Side-chain swaps in a minibinder against a DUF4376 domain-containing protein

The target was a DUF4376 domain-containing protein from unclassified Bosea.

Target sequence: MVLFQWQVHGARAACAAELISYAASTRFTKETGGIEVAGSPIATDRESQAMISGAFALVQAQPDTTIRFKTPTGFVALTAAQMSAVAVSVAQHVQASFGLEADIAEQIEAGEITTTAEIDALFGG

Starting binder sequence: MSEIEKIEEYYEKMSPEDQAAVAAVMDALQKEYEKQEKVFEKLAKAIVKLNEKDPKAAAKAWKKYFKEKDAFIKEMDKKGIKAFKDVVKELEAQ

Co-folded model of the target and the binder:
Amino acid sequence: MVLFQWQVHGARAACAAELISYAASTRFTKETGGIEVAGSPIATDRESQAMISGAFALVQAQPDTTIRFKTPTGFVALTAAQMSAVAVSVAQHVQASFGLEADIAEQIEAGEITTTAEIDALFGG
Amino acid sequence: MSEIEKIEEYYEKMSPEDQAAVAAVMDALQKEYEKQEKVFEKLAKAIVKLNEKDPKAAAKAWKKYFKEKDAFIKEMDKKGIKAFKDVVKELEAQ
Repeated sequence: MVLFQWQVHGARAACAAELISYAASTRFTKETGGIEVAGSPIATDRESQAMISGAFALVQAQPDTTIRFKTPTGFVALTAAQMSAVAVSVAQHVQASFGLEADIAEQIEAGEITTTAEIDALFGG
Repeated sequence: MSEIEKIEEYYEKMSPEDQAAVAAVMDALQKEYEKQEKVFEKLAKAIVKLNEKDPKAAAKAWKKYFKEKDAFIKEMDKKGIKAFKDVVKELEAQ
């Protein structure tokens, strides 16, 4: 017999789905928040990711091409090797962000993560 | 053992008549919870929609939502504990 019925009916199960949504929101912020490559800031918003992918494809097809690349702090000239290093660093950052989201979602489903503070800590704060 | 767990054990030992009196008061609180639960459900759906266009705002809205929901559950627990004790006190005065 359960006298306090609201204790039984699913506040925690609904909270799990909501925490998974919070983790996805936090992942997007981390994913698109920029990174540093060789001391230079690199924008990682979705449009920047697309432009970086395009420049990477260009230097793979034309290895002698120099890219005039726009950073948050100005234009830099990148060799094909340097452009490839930027593209790889951005891709690794994006994949790490999604990998962490997936791991967090599994821990939420297992009842191992129950707070936004735990999610924040895992994304670096 | 939590205070709610102690109340549940006490309730199980009460007469059917006394159980019915307690259950009637607790049913009113359950209806209050159900009304507010619908408000939270509606808000959660709005936050999911917000995430599609502004994930940073959605994350902030989730933090507020969880804080308010936790506070509401705690207030309902407090009301339930008080209501139970008041009914038992009245029954013992008979």

All structures and binding changes described here were computed from a model of each variant's interface, and none was measured.

The first mutant had glutamate in place of Ala23 and phenylalanine in place of Met26, both in binder helix 2. Predicted binding was improved, and it became the current lead. The ring kept methionine's packing against target Leu3 and Phe4 and also reached Trp6, while Glu23 only grazed the target. Fuller coverage of this hydrophobic patch may have outweighed binder Gln30's lost backbone hydrogen bond, although neither swap was tested alone.

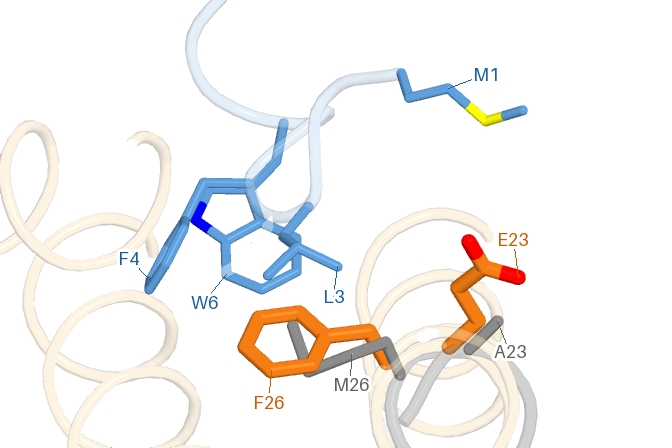
Phenylalanine in place of Met26 and glutamate in place of Ala23 near target Met1, Leu3, Phe4 and Trp6, with old side chains gray, new ones orange and target residues blue. The close-ups each come from a single predicted structure, whose polar contacts are dashed; a bond that most other predictions lack is treated as absent in the text.

The next mutant combined leucine in place of Ile4, methionine in place of Leu29, phenylalanine in place of Met76 and asparagine in place of Asp77. Predicted affinity fell sharply. Leu4 still rested against target Phe4, but positions 29 and 76 stopped packing on target Trp6, and Asn77 lacked aspartate's hydrogen bonds to Trp6 and Gln7. Dismantling the site around the tryptophan was a likely cause.

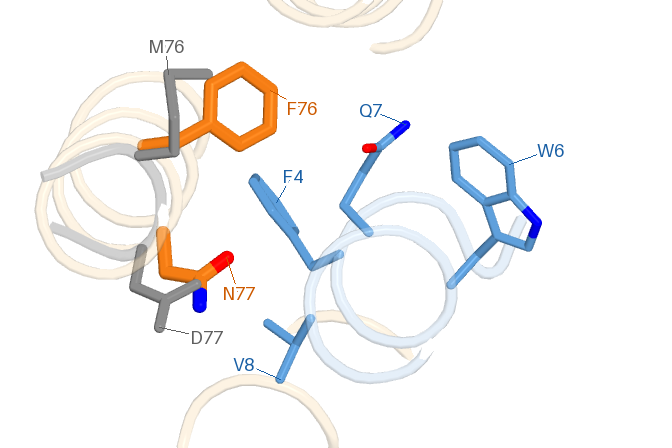
Asparagine in place of Asp77 and phenylalanine in place of Met76, with target Phe4, Trp6, Gln7 and Val8.

With asparagine in place of both Asp27 and Lys69, the binder ranked lower. Asn27 merely brushed target Met1. In helix 3, Lys69 had formed a salt bridge with target Glu18, which the shorter, neutral side chain could not replace. That loss may have contributed.

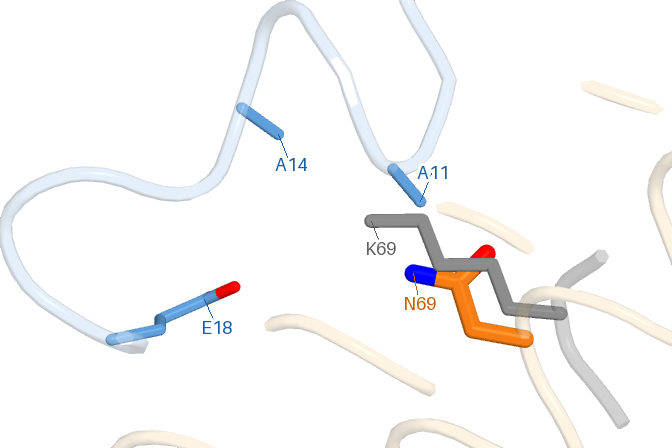
Asparagine in place of Lys69, with target Ala11, Ala14 and Glu18.

Asparagine in place of Gln30 left predicted binding essentially unchanged and was not kept. Glutamine had only skimmed target Gln5 and Trp6, whereas the shorter amide packed against both and hydrogen-bonded to the backbone of Leu3 and Gln5. The contacts did not explain why this brought no gain.

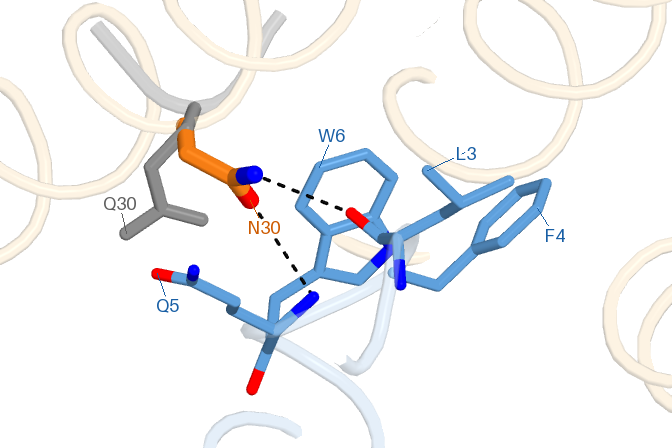
Asparagine in place of Gln30, with target Leu3, Phe4, Gln5 and Trp6.

A mutant with tryptophan in place of Lys69 was predicted to bind worse. The salt bridge to target Glu18 disappeared, and the indole made only marginal contact with target Ala11. Its bulk apparently offered little in exchange for the charge.

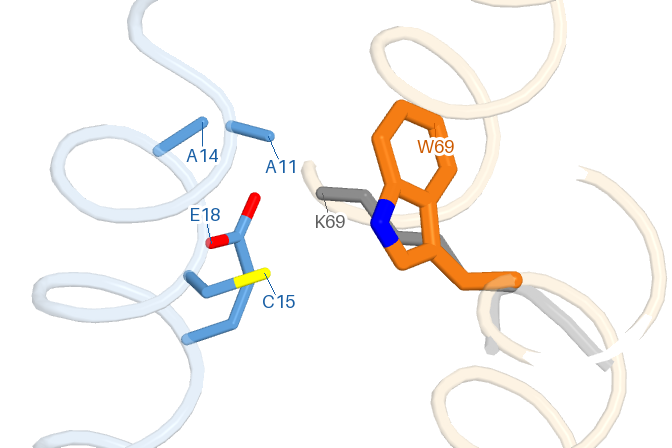
Tryptophan in place of Lys69, with target Ala11, Ala14, Cys15 and Glu18.

Phenylalanine in place of Val48, in helix 2, raised predicted affinity, and this mutant became the current lead. Valine had scarcely reached target Ser21, while the ring lay against Ala17, Glu18 and Ser21 on a target helix. It probably covered surface that valine was too short to bury.

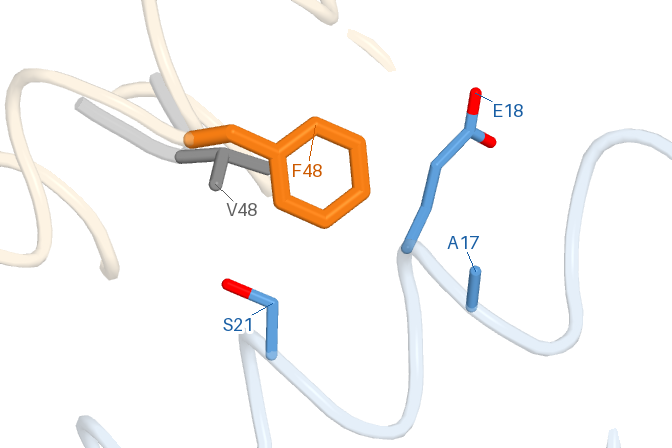
Phenylalanine in place of Val48, with target Ala17, Glu18 and Ser21.

Asparagine in place of Lys69 was then tried alone. The mutant ranked about level with the current lead and was set aside. Asn69 made no stable contact, but in this background the lysine itself hardly touched target Glu18, so there was probably little to lose. The earlier double mutant could therefore have suffered from either its lost salt bridge or its swap at position 27.

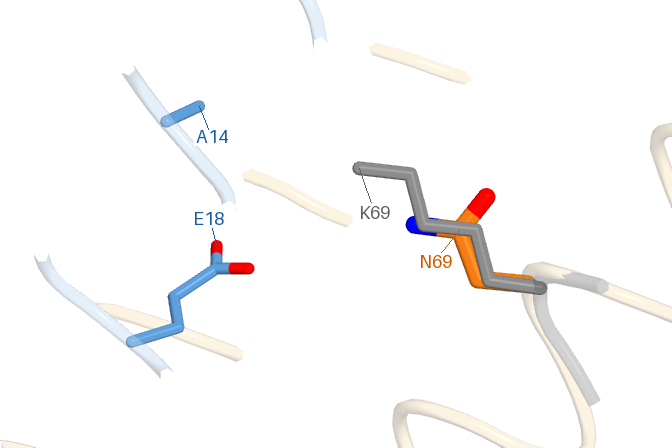
Asparagine in place of Lys69, with target Ala14 and Glu18.

Tyrosine in place of Met76, together with asparagine in place of Asp77, reduced predicted binding. Tyr76 made no lasting contact, and Asn77 rested on target Val8 instead of hydrogen-bonding to Trp6 and Gln7. Binder Leu29 also lost touch with target Trp6. This again suggested that flexible methionine and charged aspartate suited the site as a pair, without separating their roles.

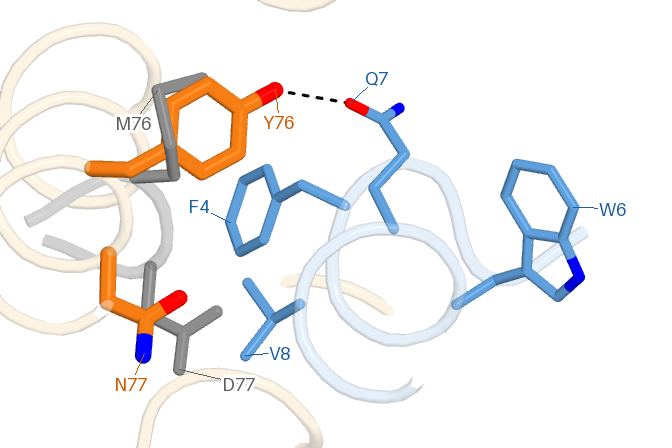
Asparagine in place of Asp77 and tyrosine in place of Met76, with target Phe4, Trp6, Gln7 and Val8.

Another mutant carried serine in place of Met1, asparagine in place of Gln30, tryptophan in place of Phe40 and alanine in place of Asn51. It was predicted to bind better and became the current lead. Asn30 again bonded to the backbone of target Leu3 and Gln5, Ala51 gave up a hydrogen bond to target Ser25, and Ser1 and Trp40 made no consistent contact. Because Asn30 alone had been neutral earlier, no single swap could be credited.

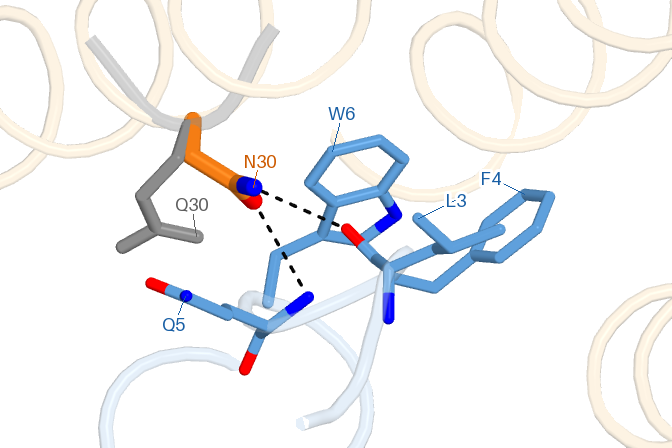
Asparagine in place of Gln30, with target Leu3, Phe4, Gln5 and Trp6.

Predicted affinity fell with methionine in place of Phe48 and alanine in place of Phe66. Met48 retained the ring's partners, but Ala66, in helix 3, lost phenylalanine's packing against target Ala14, Glu18, Leu19 and Thr116. The space left at position 66 seemed the likelier cause.

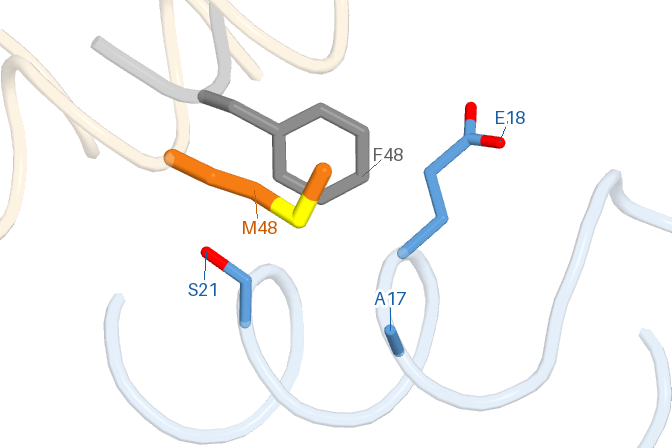
Methionine in place of Phe48, with target Ala17, Glu18 and Ser21.

Arginine in place of Tyr33 and isoleucine in place of Phe66 gave a mutant that ranked lower. Arg33 stayed against target Trp6 but lost Ala11, and Ile66 packed only against target Ala14. Binder Asn30 also lost its backbone hydrogen bonds. Hydrophobic character without a ring's reach appeared insufficient at position 66, though the swaps were not separated.

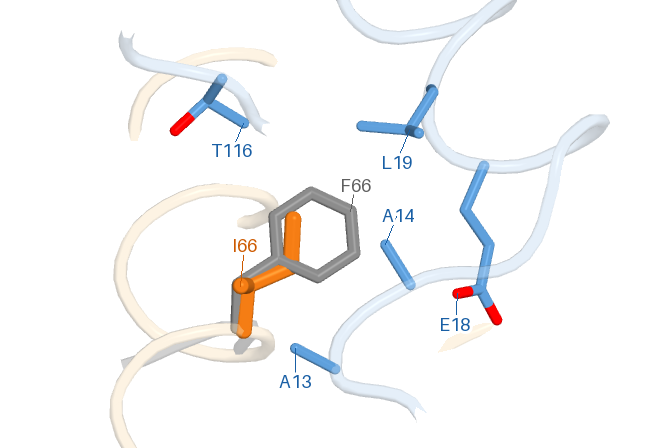
Isoleucine in place of Phe66, with target Ala13, Ala14, Glu18, Leu19 and Thr116.

The following mutant had proline in place of Glu8 and Tyr11, and tyrosine in place of Phe48 and Phe66. Predicted binding was reduced. Both new tyrosines hydrogen-bonded to target Glu18, but Tyr48 lost Ala17 and Tyr66 lost Leu19. In helix 1, Glu8's bonds to the backbone of target Leu3 and Phe4 vanished, as did Tyr11's packing on Met1 and Leu3. The prolines, which tend to disrupt helices, may have masked any benefit from the hydroxyls.

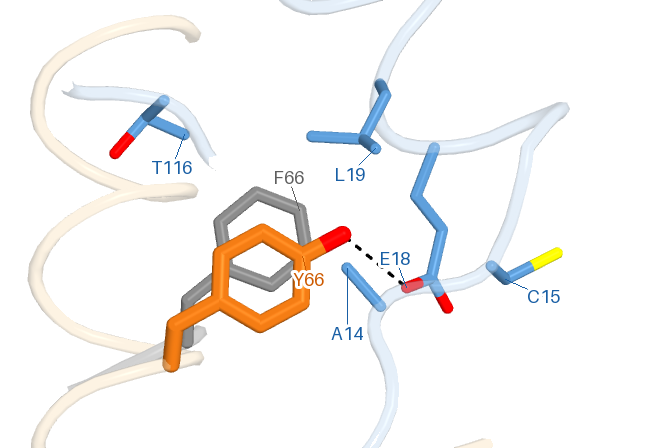
Tyrosine in place of Phe66, with target Ala14, Cys15, Glu18, Leu19 and Thr116.

The binder was predicted to bind worse with tryptophan in place of Leu29 and Met76, leucine in place of Asn30 and methionine in place of Ile73. Both new tryptophans touched target Trp6, and Met73 added target His9, but leucine could not make Asn30's hydrogen bonds. The binding pose moved, and binder Ile4 and Ile7 traded target Phe4 for Trp6, suggesting that the added bulk crowded the site.

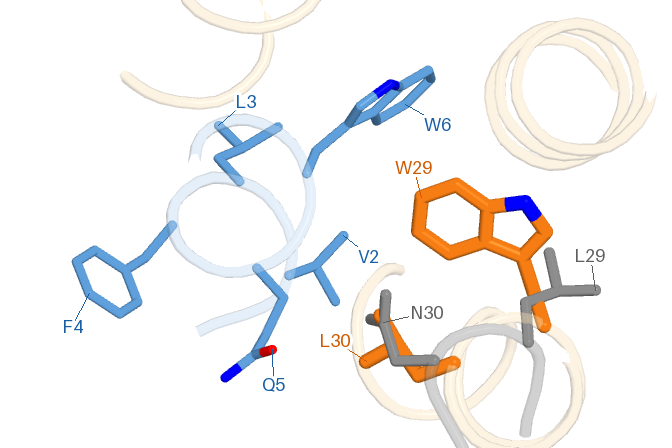
Leucine in place of Asn30 and tryptophan in place of Leu29, with target Val2, Leu3, Phe4, Gln5 and Trp6.

Phenylalanine in place of Glu8, glycine in place of Glu37, lysine in place of Pro55 and valine in place of Phe84 together lowered predicted affinity substantially. Lys55 preserved proline's contacts with target Ser25 and Phe28, and position 37 stayed clear of the target. However, Phe8 kept only packing on target Phe4, Val84 fell short of target Leu3, and binder Asn30 lost its hydrogen bonds. A loosened hold on the target's N-terminal segment was the most plausible explanation.

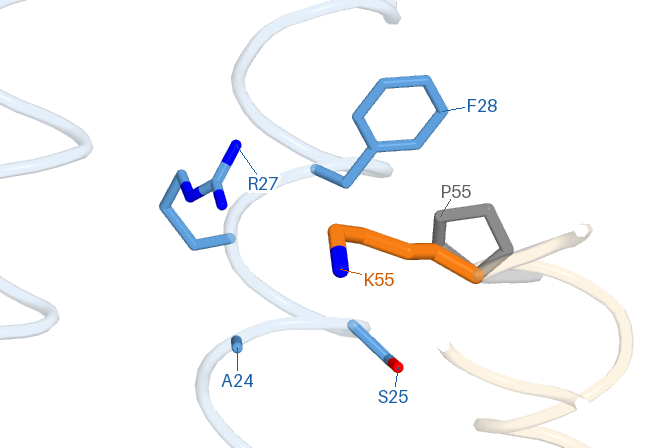
Lysine in place of Pro55, with target Ala24, Ser25, Arg27 and Phe28.

A mutant with leucine in place of Phe26 and Phe48, serine in place of Pro55 and phenylalanine in place of Trp62 ranked far lower. Leu26 no longer reached target Trp6, Leu48 only grazed target Ser21, and Ser55 lost target Ser25. Phe62, lacking an indole nitrogen, dropped the hydrogen bond to target Ser21, along with packing on Glu18. These smaller side chains probably weakened both ends of the interface at once.

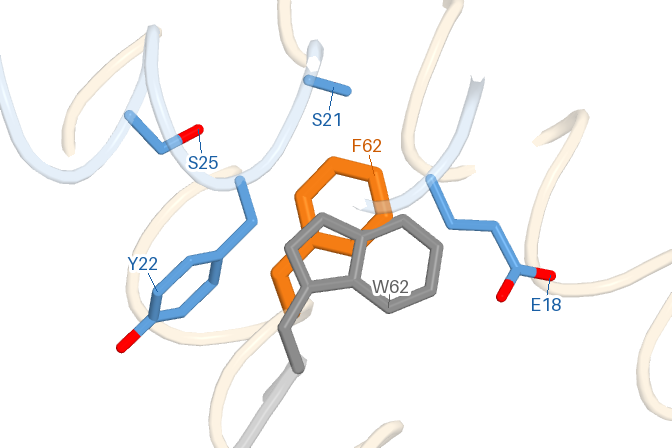
Phenylalanine in place of Trp62, with target Glu18, Ser21, Tyr22 and Ser25.

Proline in place of Ala28 made no appreciable difference to predicted binding and was not retained. Neither residue engaged the target, which may explain the tolerance, although proline within helix 2 could still carry a folding cost.

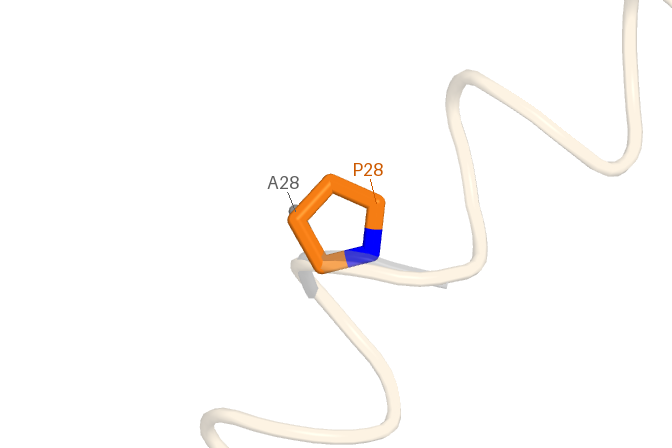
Proline in place of Ala28, with no target residue near enough to be drawn.

With asparagine in place of Phe66 as the only swap, predicted affinity fell steeply. The small polar side chain barely reached target Glu18 and Thr116 and lost Ala14 and Leu19 entirely. This isolated the importance of position 66 and, with the alanine and isoleucine mutants, suggested a need for a broad hydrophobic ring.

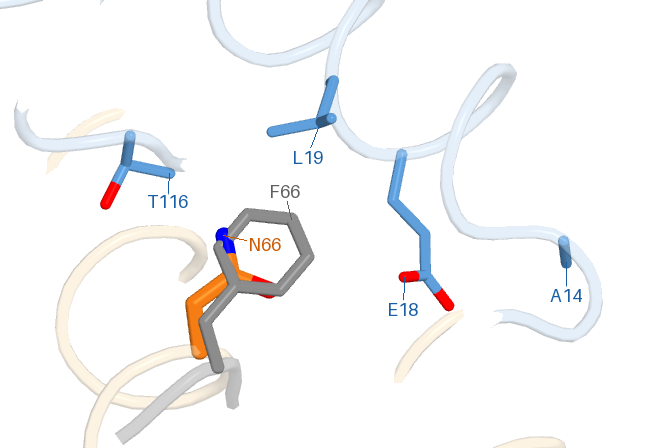
Asparagine in place of Phe66, with target Ala14, Glu18, Leu19 and Thr116.

The best design overall carried Ser1, Glu23, Phe26, Asn30, Trp40, Phe48 and Ala51. It was predicted to bind far better than the starting design, and its interface was modelled with confidence.

Final binder sequence: SSEIEKIEEYYEKMSPEDQAAVEAVFDALNKEYEKQEKVWEKLAKAIFKLAEKDPKAAAKAWKKYFKEKDAFIKEMDKKGIKAFKDVVKELEAQ

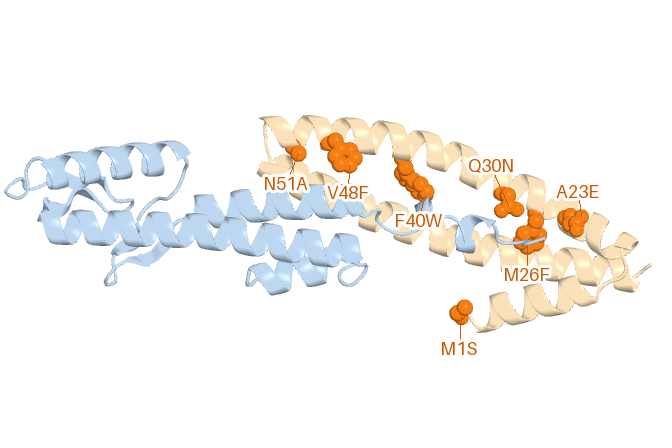
The final complex, with the target pale blue, the binder pale orange and side chains that differ from the start shown as orange spheres.

The predictions favored a binder that held two regions of the target. Around target Leu3, Phe4 and Trp6, they favored hydrophobic packing from binder Ile4, Ile7, Tyr11, Phe26, Leu29, Tyr33, Met76 and Phe84. Polar side chains completed this site, with binder Glu8 and Asn30 bonding to the target's backbone and Asp77 to its Trp6 and Gln7. Most of this evidence came from combined swaps.

Along the target helix from Ala17 to Ser25, the predictions favored aromatic side chains, most clearly binder Phe48 and Phe66, each supported by a single swap, with Trp62 adding a hydrogen bond to target Ser21. They disfavored small or polar residues at binder position 66, tryptophan at 69, and combinations that placed aromatics at 76 or removed Glu8 or Asp77.